The binder covers a largely helical patch on the target, an archaeal transcription regulator TrmB N-terminal domain-containing protein. Arginines and hydrophobic side chains project from the helices, a short loop runs between them, and a stretch of strand borders the site.

Target sequence: MSNPLGELVKALEKLSFKPSDVRIYSLLLERGGMRVSEIARELDLSARFVRDRLKVLLKRGFVRREIVEKGWVGYIYSAEKPEKVLKEFKSSILGEIERIEKMFTD

The binder is an antibody Fv with this starting sequence: VH: QVQLVQSGAEVKKPGASVKVSCKGSGYNFINHSTHWVRQAPGQRLEWIGEIDLRLDETKYNQKFKGRVTLTVDISASTAYMELSSLRSEDTAVYYCARLGTTDSLDIWGQGTLVTVSS VL: DVVMTQSPLSLPVTPGEPASISCRSSQSLVAEDFYTLLNWYLQKPGQSPQLLIYGASNRDSGVPDRFSGSGSGTDFTLKISRVEAEDVGVYYCMQSFQTPFTFGQGTKVEIK

Predicted structure:
């Protein structure tokens, strides 16, 4: 049996997330809140790519962001707890199942 | 060392095509988009387009749409720009550059002079 | 397309004196995450462009601290506190906010 983080990684890959999404989420879990440029530097990814993936993760409830003002205004991104991420994922799947079922009743 | 090395100068006639190569080394090539920029003699720098394998996006400046094709050979860490239906005003130095972790074109190739003349 | 306008286009300088280059964009370059997508480049004679400043105000690695960038959403300034002989060349601002990426006209800095 792999560790709990390893099992979450496998589940996220099954969601058709990009492999880098898993790397971003795992980094934020490990390091805490980070700016886009810090994430991009740590993972050797373009900041544009990281920003694109953070939008997806944010919309799906896997990360959160907050405004921070330290000389200049910007966002800090943080990972949601693995428990909450699994709950959000389960809810998303159930929502898609309901939508598909409704198509059959109409 | 992180670097981009381009193919050598080309002399072409109007109506021909040119294909410029750009080999990246010292970094994970697919993690950064590759951009193409040209500079005609005495003119400002002009963005041609980009190819981003991670986002699965290829974008072209509308000025060059239909004449430019950008491709990548992943196994060779090499990007290519092909410009067709060459005209004399296409005479320029053509650069490749990568989009870095700071959303800037941080590493540039040495440039490839393409001369279009009859 | 975002239009980038530089001034002056020619800047003769005396070594040791300060220099200032202005860049204006036709729209804000501040992204949704508050990052400013304005960059400054120096093209020395016979060379490819080299990055000096990213994010309006951050020096790239190895760039001397006599170079500094500042600015707001549409108005940007590159300053050289004490110009040296090796600073000659053409300076460009560039926006990476949206495609096509666009450059200013360039400012040619030369020793008078």
């Amino acid at each position: 049996m792999s560790n709990p983080l390893g099992e979450l990684v496998k589940a996220l890959e099954k969601l058709s997330f990009k492999p880098s999404d898993v790397r971003i989420y795992s980094l934020l879990l490990e390091r805490g809140g980070m700016r886009v440029s810090e994430i991009a530097r740590e993972l050797d990814l373009s900041a544009r790519f990281v920003r694109d993936r953070l939008k997806v993760l944010l919309k799906r409830g896997f990360v959160r962001r907050e405004i921070v003002e330290k000389g200049w205004v910007g966002y800090i991104y943080s990972a949601e707890k693995p428990e909450k991420v699994l709950k959000e994922f389960k809810s998303s799947i159930l929502g898609e199942i309901e939508r598909i079922e409704k198509m059959f009743t109409d | 060392q992180v670097q981009l090395v381009q193919s050598g100068a080309e002399v072409k006639k109007p109506g021909a095509s040119v294909k410029v190569s750009c080999k990246g080394s010292g970094y994970n090539f697919i993690n950064h988009s590759t951009h193409w920029v040209r500079q005609a003699p005495g003119q400002r720098l002009e963005w041609i387009g980009e190819i981003d394998l991670r986002l699965d996006e290829t974008k072209y400046n509308q000025k060059f749409k239909g004449r430019v094709t950008l491709t990548v050979d992943i196994s060779a860490s090499t990007a290519y720009m092909e410009l067709s239906s060459l005209r004399s005003e296409d005479t320029a130095v053509y650069y490749c550059a990568r989009l870095g972790t700071t959303d800037s074109l941080d590493i540039w190739g040495q440039g490839t002079l393409v001369t279009v003349s009859s | 397309d975002v239009v980038m306008t530089q001034s002056p286009l020619s800047l003769p300088v005396t070594p040791g004196e300060p220099a200032s280059i202005s860049c204006r964009s036709s729209q804000s370059l501040v992204a949704e995450d508050f990052y400013t997508l304005l960059n400054w480049y120096l093209q020395k004679p016979g060379q490819s462009p080299q990055l000096l400043i990213y994010g309006a105000s951050n020096r790239d690695s190895g760039v001397p601290d006599r170079f500094s960038g500042s600015g707001s959403g549409t108005d940007f300034t590159l300053k050289i506190s004490r110009v040296e002989a090796e600073d000659v060349g053409v300076y460009y601002c560039m926006q990476s906010f949206q495609t096509p990426f666009t450059f200013g006209q360039g400012t040619k800095v030369e020793i008078k």

Binder residues are labelled HC (heavy chain) or LC (light chain), and unlabelled residues belong to the target. Numbering is sequential along each chain. Each round changes the baseline, the best design so far, and is compared with it. All structures and binding effects are computed rather than measured.

## Round 1: HC G100T and LC E32D

HC G100, in CDR-H3, only grazes S46 and A47, while LC E32, in CDR-L1, forms a salt bridge with R65. Changing them to threonine and aspartate gives a predicted decrease in binding. The variant cannot be placed reliably on the target. Added bulk or a shortened acid could be responsible, but their effects cannot be separated.

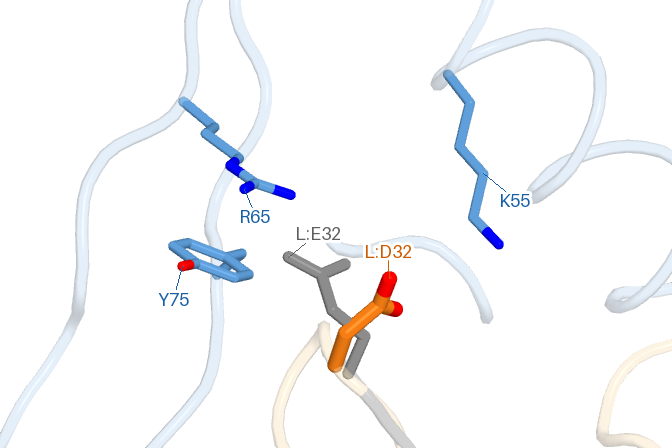
LC E32D is shown with the old side chain in gray, the new one in orange, and target residues K55, R65 and Y75 in blue. Throughout, dashed lines are the polar contacts of just the one model drawn; some don't hold up in repeat predictions, and the text doesn't count them.

## Round 2: LC D33L

Leucine replaces LC D33, which pairs with R51 and rests against Y75. Following this change, the modelled complex shows greatly impaired binding. Its geometry is uncertain, but leucine cannot form a salt bridge and probably deprives R51 of a well-placed partner.

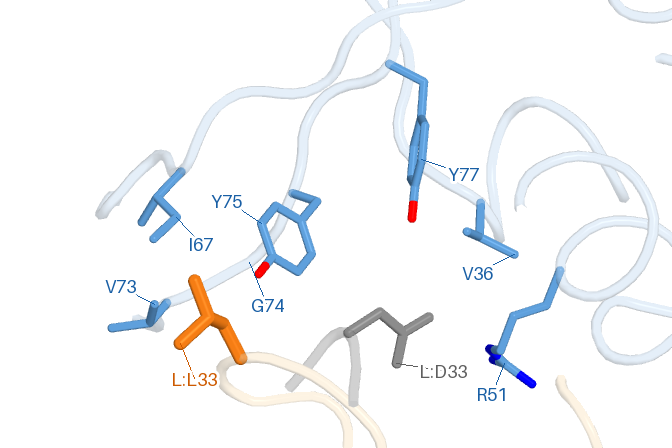
LC D33L is laid onto the earlier design's pose, near target V36, R51 and Y75.

## Round 3: HC N31R

HC N31, in CDR-H1, hydrogen-bonds to the backbone of D44 and lies against L45. The arginine variant, set against the baseline, is a weaker predicted binder. No dependable arrangement emerges. Arginine may be too long for a place where a short amide meets the target's main chain.

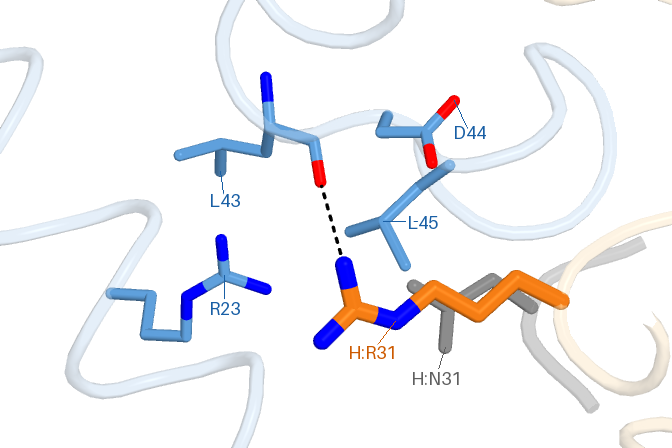
HC N31R is shown with target R23, L43, D44 and L45.

## Round 4: HC L55A

HC L55, in CDR-H2, contacts the target's F49 and D52. Trimming it to alanine gives a predicted increase in binding, and the change joins the baseline.

The alanine only brushes F49. Elsewhere, HC H32 and HC T101 settle against D44, and HC D103 gains a hydrogen bond to the A47 backbone, although HC N31 loses its main-chain bond to S46. The smaller side chain may let the other heavy-chain loops seat more closely.

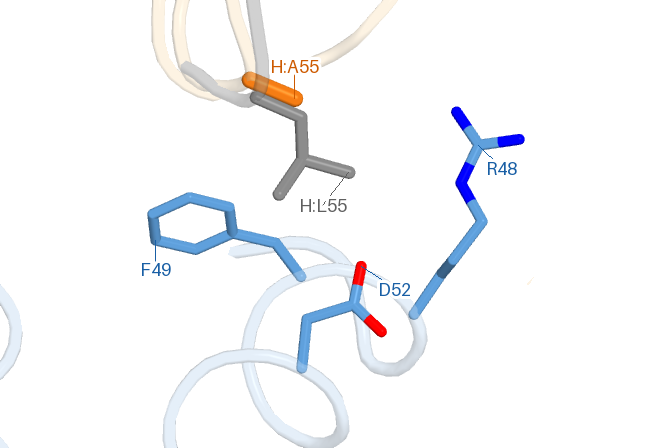
HC L55A is shown with target R48, F49 and D52.

## Round 5: HC H32F

Phenylalanine replaces HC H32, which touches D44 and hydrogen-bonds to it. Following the change, the complex shows impaired binding in the model.

The new ring contacts D44, L45 and S46 without that hydrogen bond. HC N31 regains its bond to S46, but HC T101 leaves D44 and HC D103 loses its bond to A47. The larger, rigid ring may make its contacts at the expense of CDR-H3.

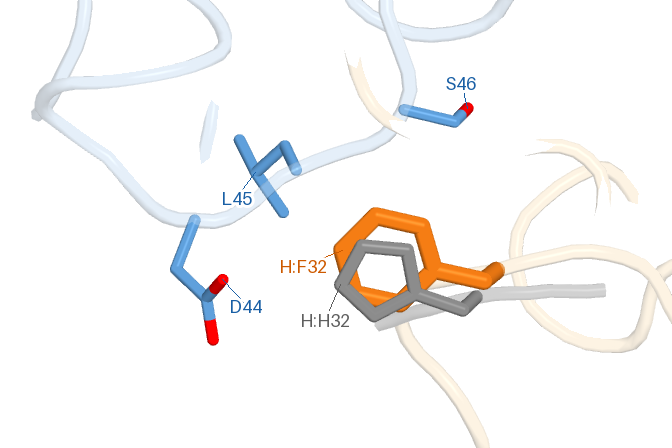
HC H32F is shown with target D44, L45 and S46.

## Round 6: LC D33E

LC D33 lies against R51 and Y75 and forms a salt bridge with the arginine. The glutamate variant is predicted to be a weaker binder than the baseline.

Glutamate still touches both residues, but its salt bridge goes to K55. LC Y35 picks up V36 and R51, while CDR-H3 loses contacts with D44, A47 and R48. Charge alone seems insufficient, and aspartate's shorter reach probably suits R51.

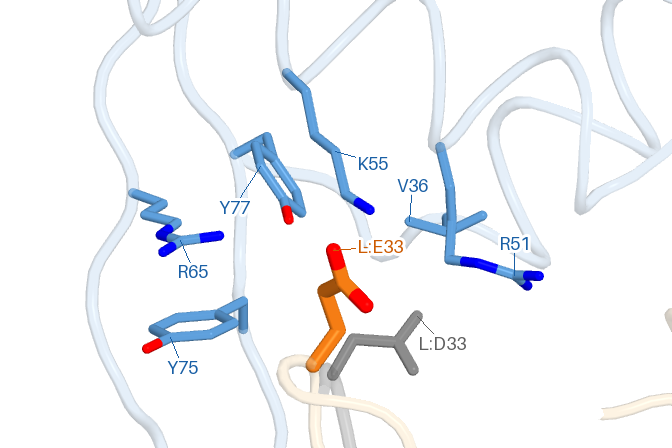
LC D33E is shown with target V36, R51, K55 and Y75.

## Round 7: HC T101W

HC T101 nestles against A40, R41 and D44, with a main-chain hydrogen bond to A47. The computed effect of tryptophan here is a decrease in binding. The indole touches S37, A40 and R41, but the D44 contact goes, as do the bonds to A47 from this residue and HC D103. Its bulk probably holds the loop away from the target backbone.

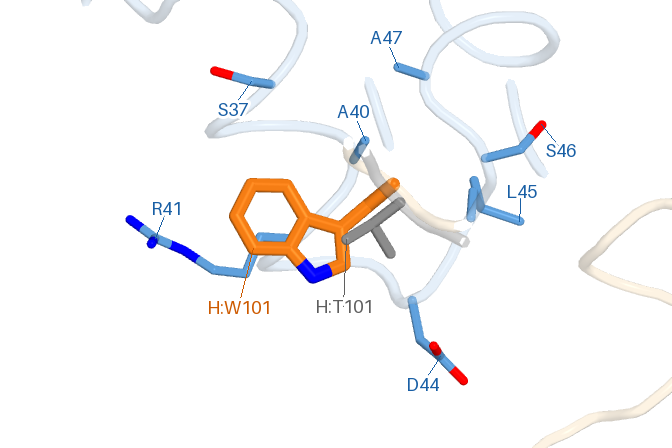
HC T101W is shown with target S37, A40, R41, D44 and A47.

## Round 8: HC D52N

HC D52, which forms a salt bridge with R48, becomes a neutral asparagine. Afterwards the complex shows essentially unchanged predicted binding, and the baseline keeps its aspartate.

Asparagine makes no steady contact, and HC S33 also loses its hydrogen bond to R48. HC T101 gains contact with L45, however, and LC E32 pairs with K55. These gains may offset the losses, or HC E50, which also pairs with R48, may supply enough countercharge.

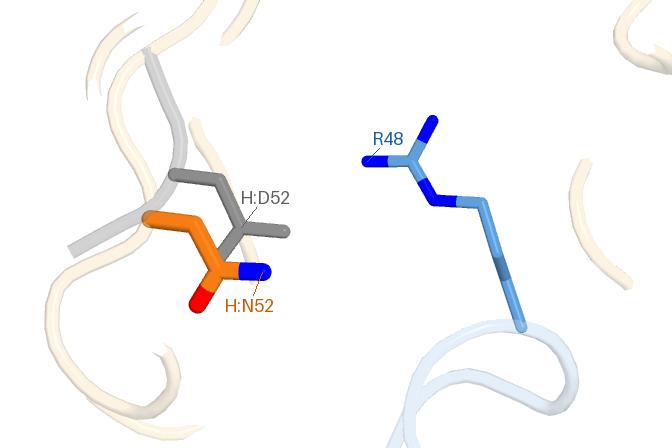
HC D52N is shown with target R48.

## Round 9: HC T101H

Histidine takes the place of HC T101, beside A40, R41, D44 and the A47 backbone. Set against the baseline, this variant is expected to bind more weakly.

The ring keeps the side-chain contacts and adds a hydrogen bond to D44, and HC N31 regains its bond to S46. Yet the CDR-H3 bonds to A47 vanish, as with tryptophan. A close backbone approach appears to matter more than an added side-chain bond.

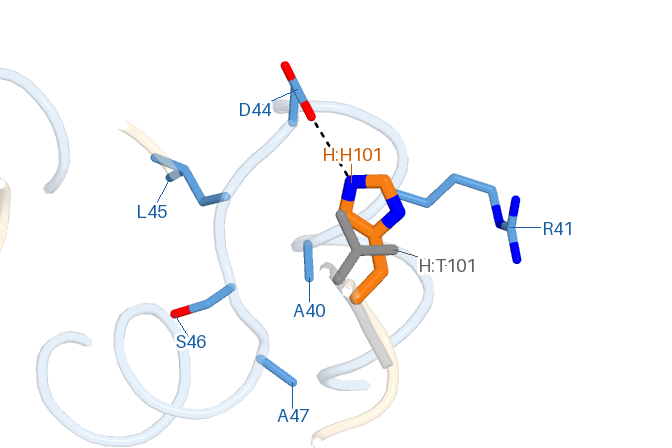
HC T101H is shown with target A40, R41, D44 and A47.

## Round 10: HC S33W

The small HC S33 hydrogen-bonds to R48. With tryptophan in its place, the prediction is a large decrease in binding. The indole lies against R48 without that bond, and the salt bridge from HC D52 breaks. HC H32 and HC T101 also lose packing, though LC D33 gains V36. Since similar losses at R48 are tolerated in round 8, wider crowding is the likelier cause.

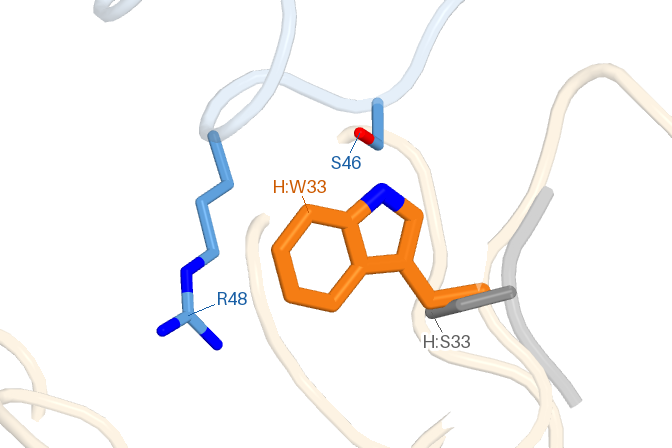
HC S33W is shown with target S46 and R48.

## Round 11: HC N31S

Serine shortens HC N31, the partner of L45 and the D44 backbone. Following this change, modelled binding is impaired.

Serine scarcely reaches D44, L45 or S46. HC R54 now touches L45 and comes near the like-charged R23, while LC D33 leaves Y75 and LC E32 pairs with K55. Taken with round 3, this suggests that asparagine's length and amide suit the backbone site.

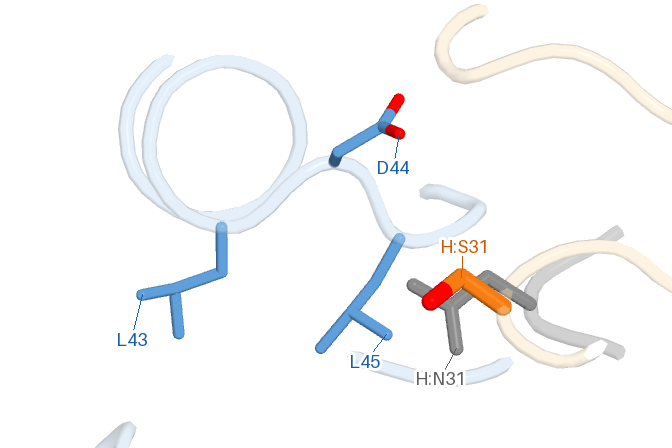
HC N31S is shown with target L43, D44 and L45.

## Round 12: HC L99Q and HC T101L

HC L99 rests on S46 and R48, while HC T101 meets A40, R41, D44 and the A47 backbone. The variant with glutamine and leucine at these positions is a far weaker predicted binder than the baseline. It has no reliable pose to inspect. Leucine may crowd the site as other large replacements for HC T101 seem to, but the glutamine could also contribute.

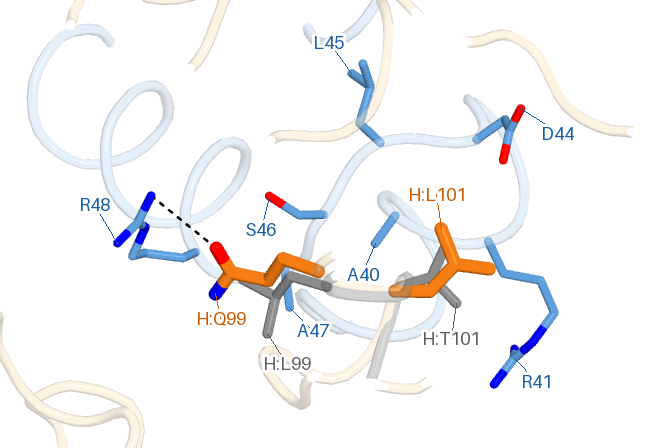
HC L99Q and HC T101L are shown with target A40, R41, D44, S46 and R48.

## Round 13: HC N31K

Lysine replaces HC N31 at its contact with L45 and the D44 backbone. The computed result is a large decrease in binding, and the binder's position is unresolved. Like arginine, lysine is long and positively charged, and it probably cannot reproduce the fit of the compact amide.

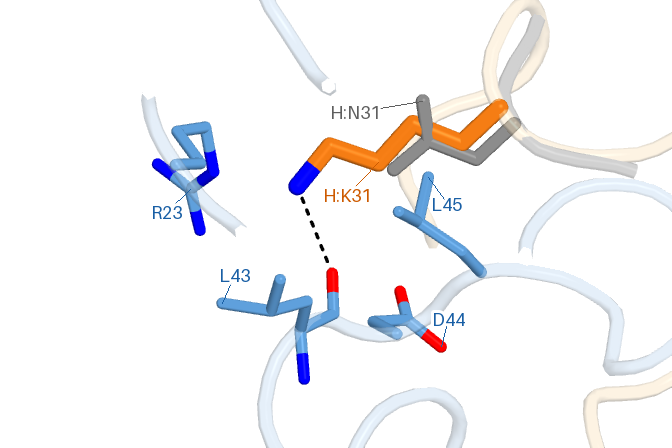
HC N31K is shown with target R23, L43, D44 and L45.

## Round 14: HC D103L and LC F101Y

HC D103 lies against A47 and R48, hydrogen-bonds to their backbones and pairs with R51. LC F101, in CDR-L3, only skims R48. Once they become leucine and tyrosine, the complex shows severely impaired predicted binding, with no well-defined arrangement. Loss of the carboxylate is the more plausible cause, although neither change is tested alone.

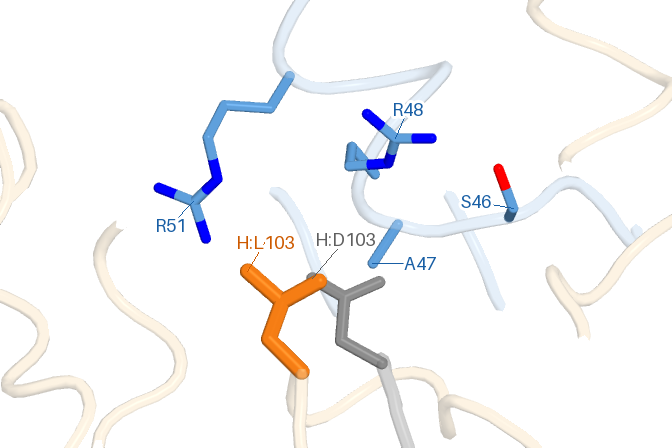
HC D103L is shown with target S46, A47, R48 and R51.

## Round 15: HC H32L and HC R54M

HC H32 hydrogen-bonds to D44, and HC R54 leans on F49. The variant carrying leucine and methionine is a stronger predicted binder than the baseline, and both changes are carried forward.

HC L32 contacts L45 and S46, HC M54 spans L45 and F49, and HC T101 also reaches L45. The histidine's bond to D44 is gone, and LC D33 leaves Y75. Nonpolar cover around L45 may outweigh these losses, but the credit belongs to the pair.

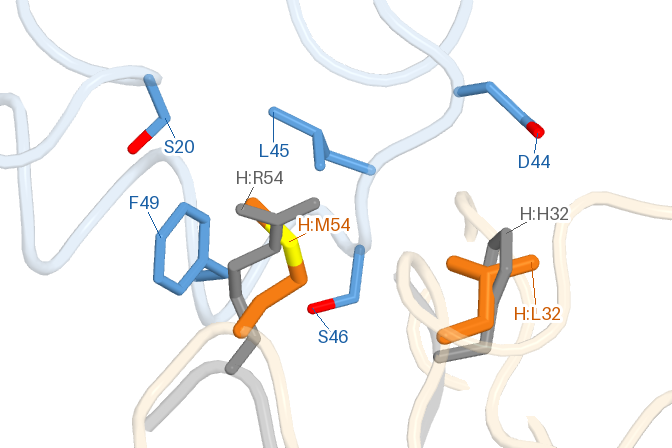
HC H32L and HC R54M are shown with target D44, L45, S46 and F49.

## Round 16: HC L99D

In the new baseline, HC L99 makes only glancing contact with S46 and R48. Changing it to aspartate brings a predicted decrease in binding.

The acid forms a salt bridge with R48, but HC S33 and HC D52 lose their bonds to that arginine, and HC T101 leaves D44. The light chain gains contacts with Y75 and R48. The new charge seems to compete with existing partners, and it may be costly to shield from water.

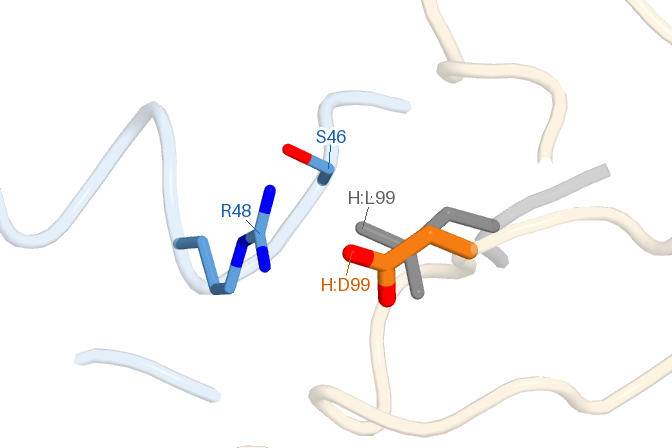
HC L99D is shown with target S46 and R48.

## Round 17: LC L37V

Valine replaces LC L37, a CDR-L1 residue just within reach of R51. Following the change, the modelled complex shows improved binding, and the variant becomes the baseline.

Valine's contact with R51 is just as marginal, so it does not explain the gain. Elsewhere, HC N31 adds a hydrogen bond to the L43 backbone, HC L32 reaches D44, and LC D33 meets V36. An indirect adjustment of the loops is possible.

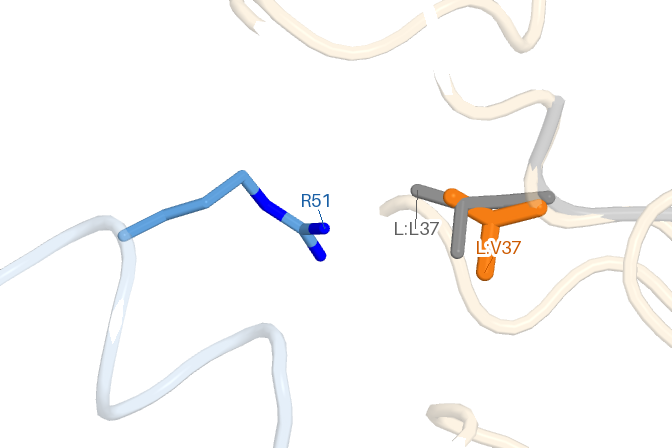
LC L37V is shown with target R51.

## The resulting interface

The best design overall carries HC H32L, HC R54M, HC L55A and LC L37V, and its predicted binding is far better than that of the start.

Its sequence: VH: QVQLVQSGAEVKKPGASVKVSCKGSGYNFINLSTHWVRQAPGQRLEWIGEIDLMADETKYNQKFKGRVTLTVDISASTAYMELSSLRSEDTAVYYCARLGTTDSLDIWGQGTLVTVSS VL: DVVMTQSPLSLPVTPGEPASISCRSSQSLVAEDFYTVLNWYLQKPGQSPQLLIYGASNRDSGVPDRFSGSGSGTDFTLKISRVEAEDVGVYYCMQSFQTPFTFGQGTKVEIK

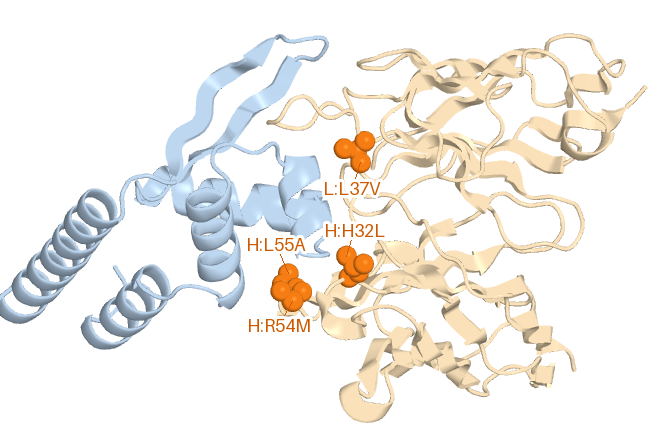
The whole final complex is shown with the target in pale blue, the binder in pale orange, and side chains that differ from the start as orange spheres.

The predictions favor precisely placed polar groups at the target's arginines and exposed backbone. HC D103 joins R51 to the main chain of A47 and R48, and LC D33 serves R51 better than glutamate or leucine does. R48 is met by a small HC S33 and the acids HC E50 and HC D52, the last of which tolerates an amide. HC N31 suits the backbone of L43 and D44, and a compact HC T101 allows bonding to A47.

Around these anchors, the models favor nonpolar side chains of modest size: HC L32 and HC M54 together over L45 and F49, a small HC A55 beside F49, and LC V37 at the margin. LC F34 covers V73, G74 and Y75, though no round tests it alone or in combination.

The predictions argue against large rings in place of HC S33 or HC T101, phenylalanine at HC position 32, long cations or serine in place of HC N31, removal of the acids facing R51, and an extra acid at HC position 99. On this surface, a new contact tends to be a poor trade when it disturbs the hydrogen bonds to the target's backbone.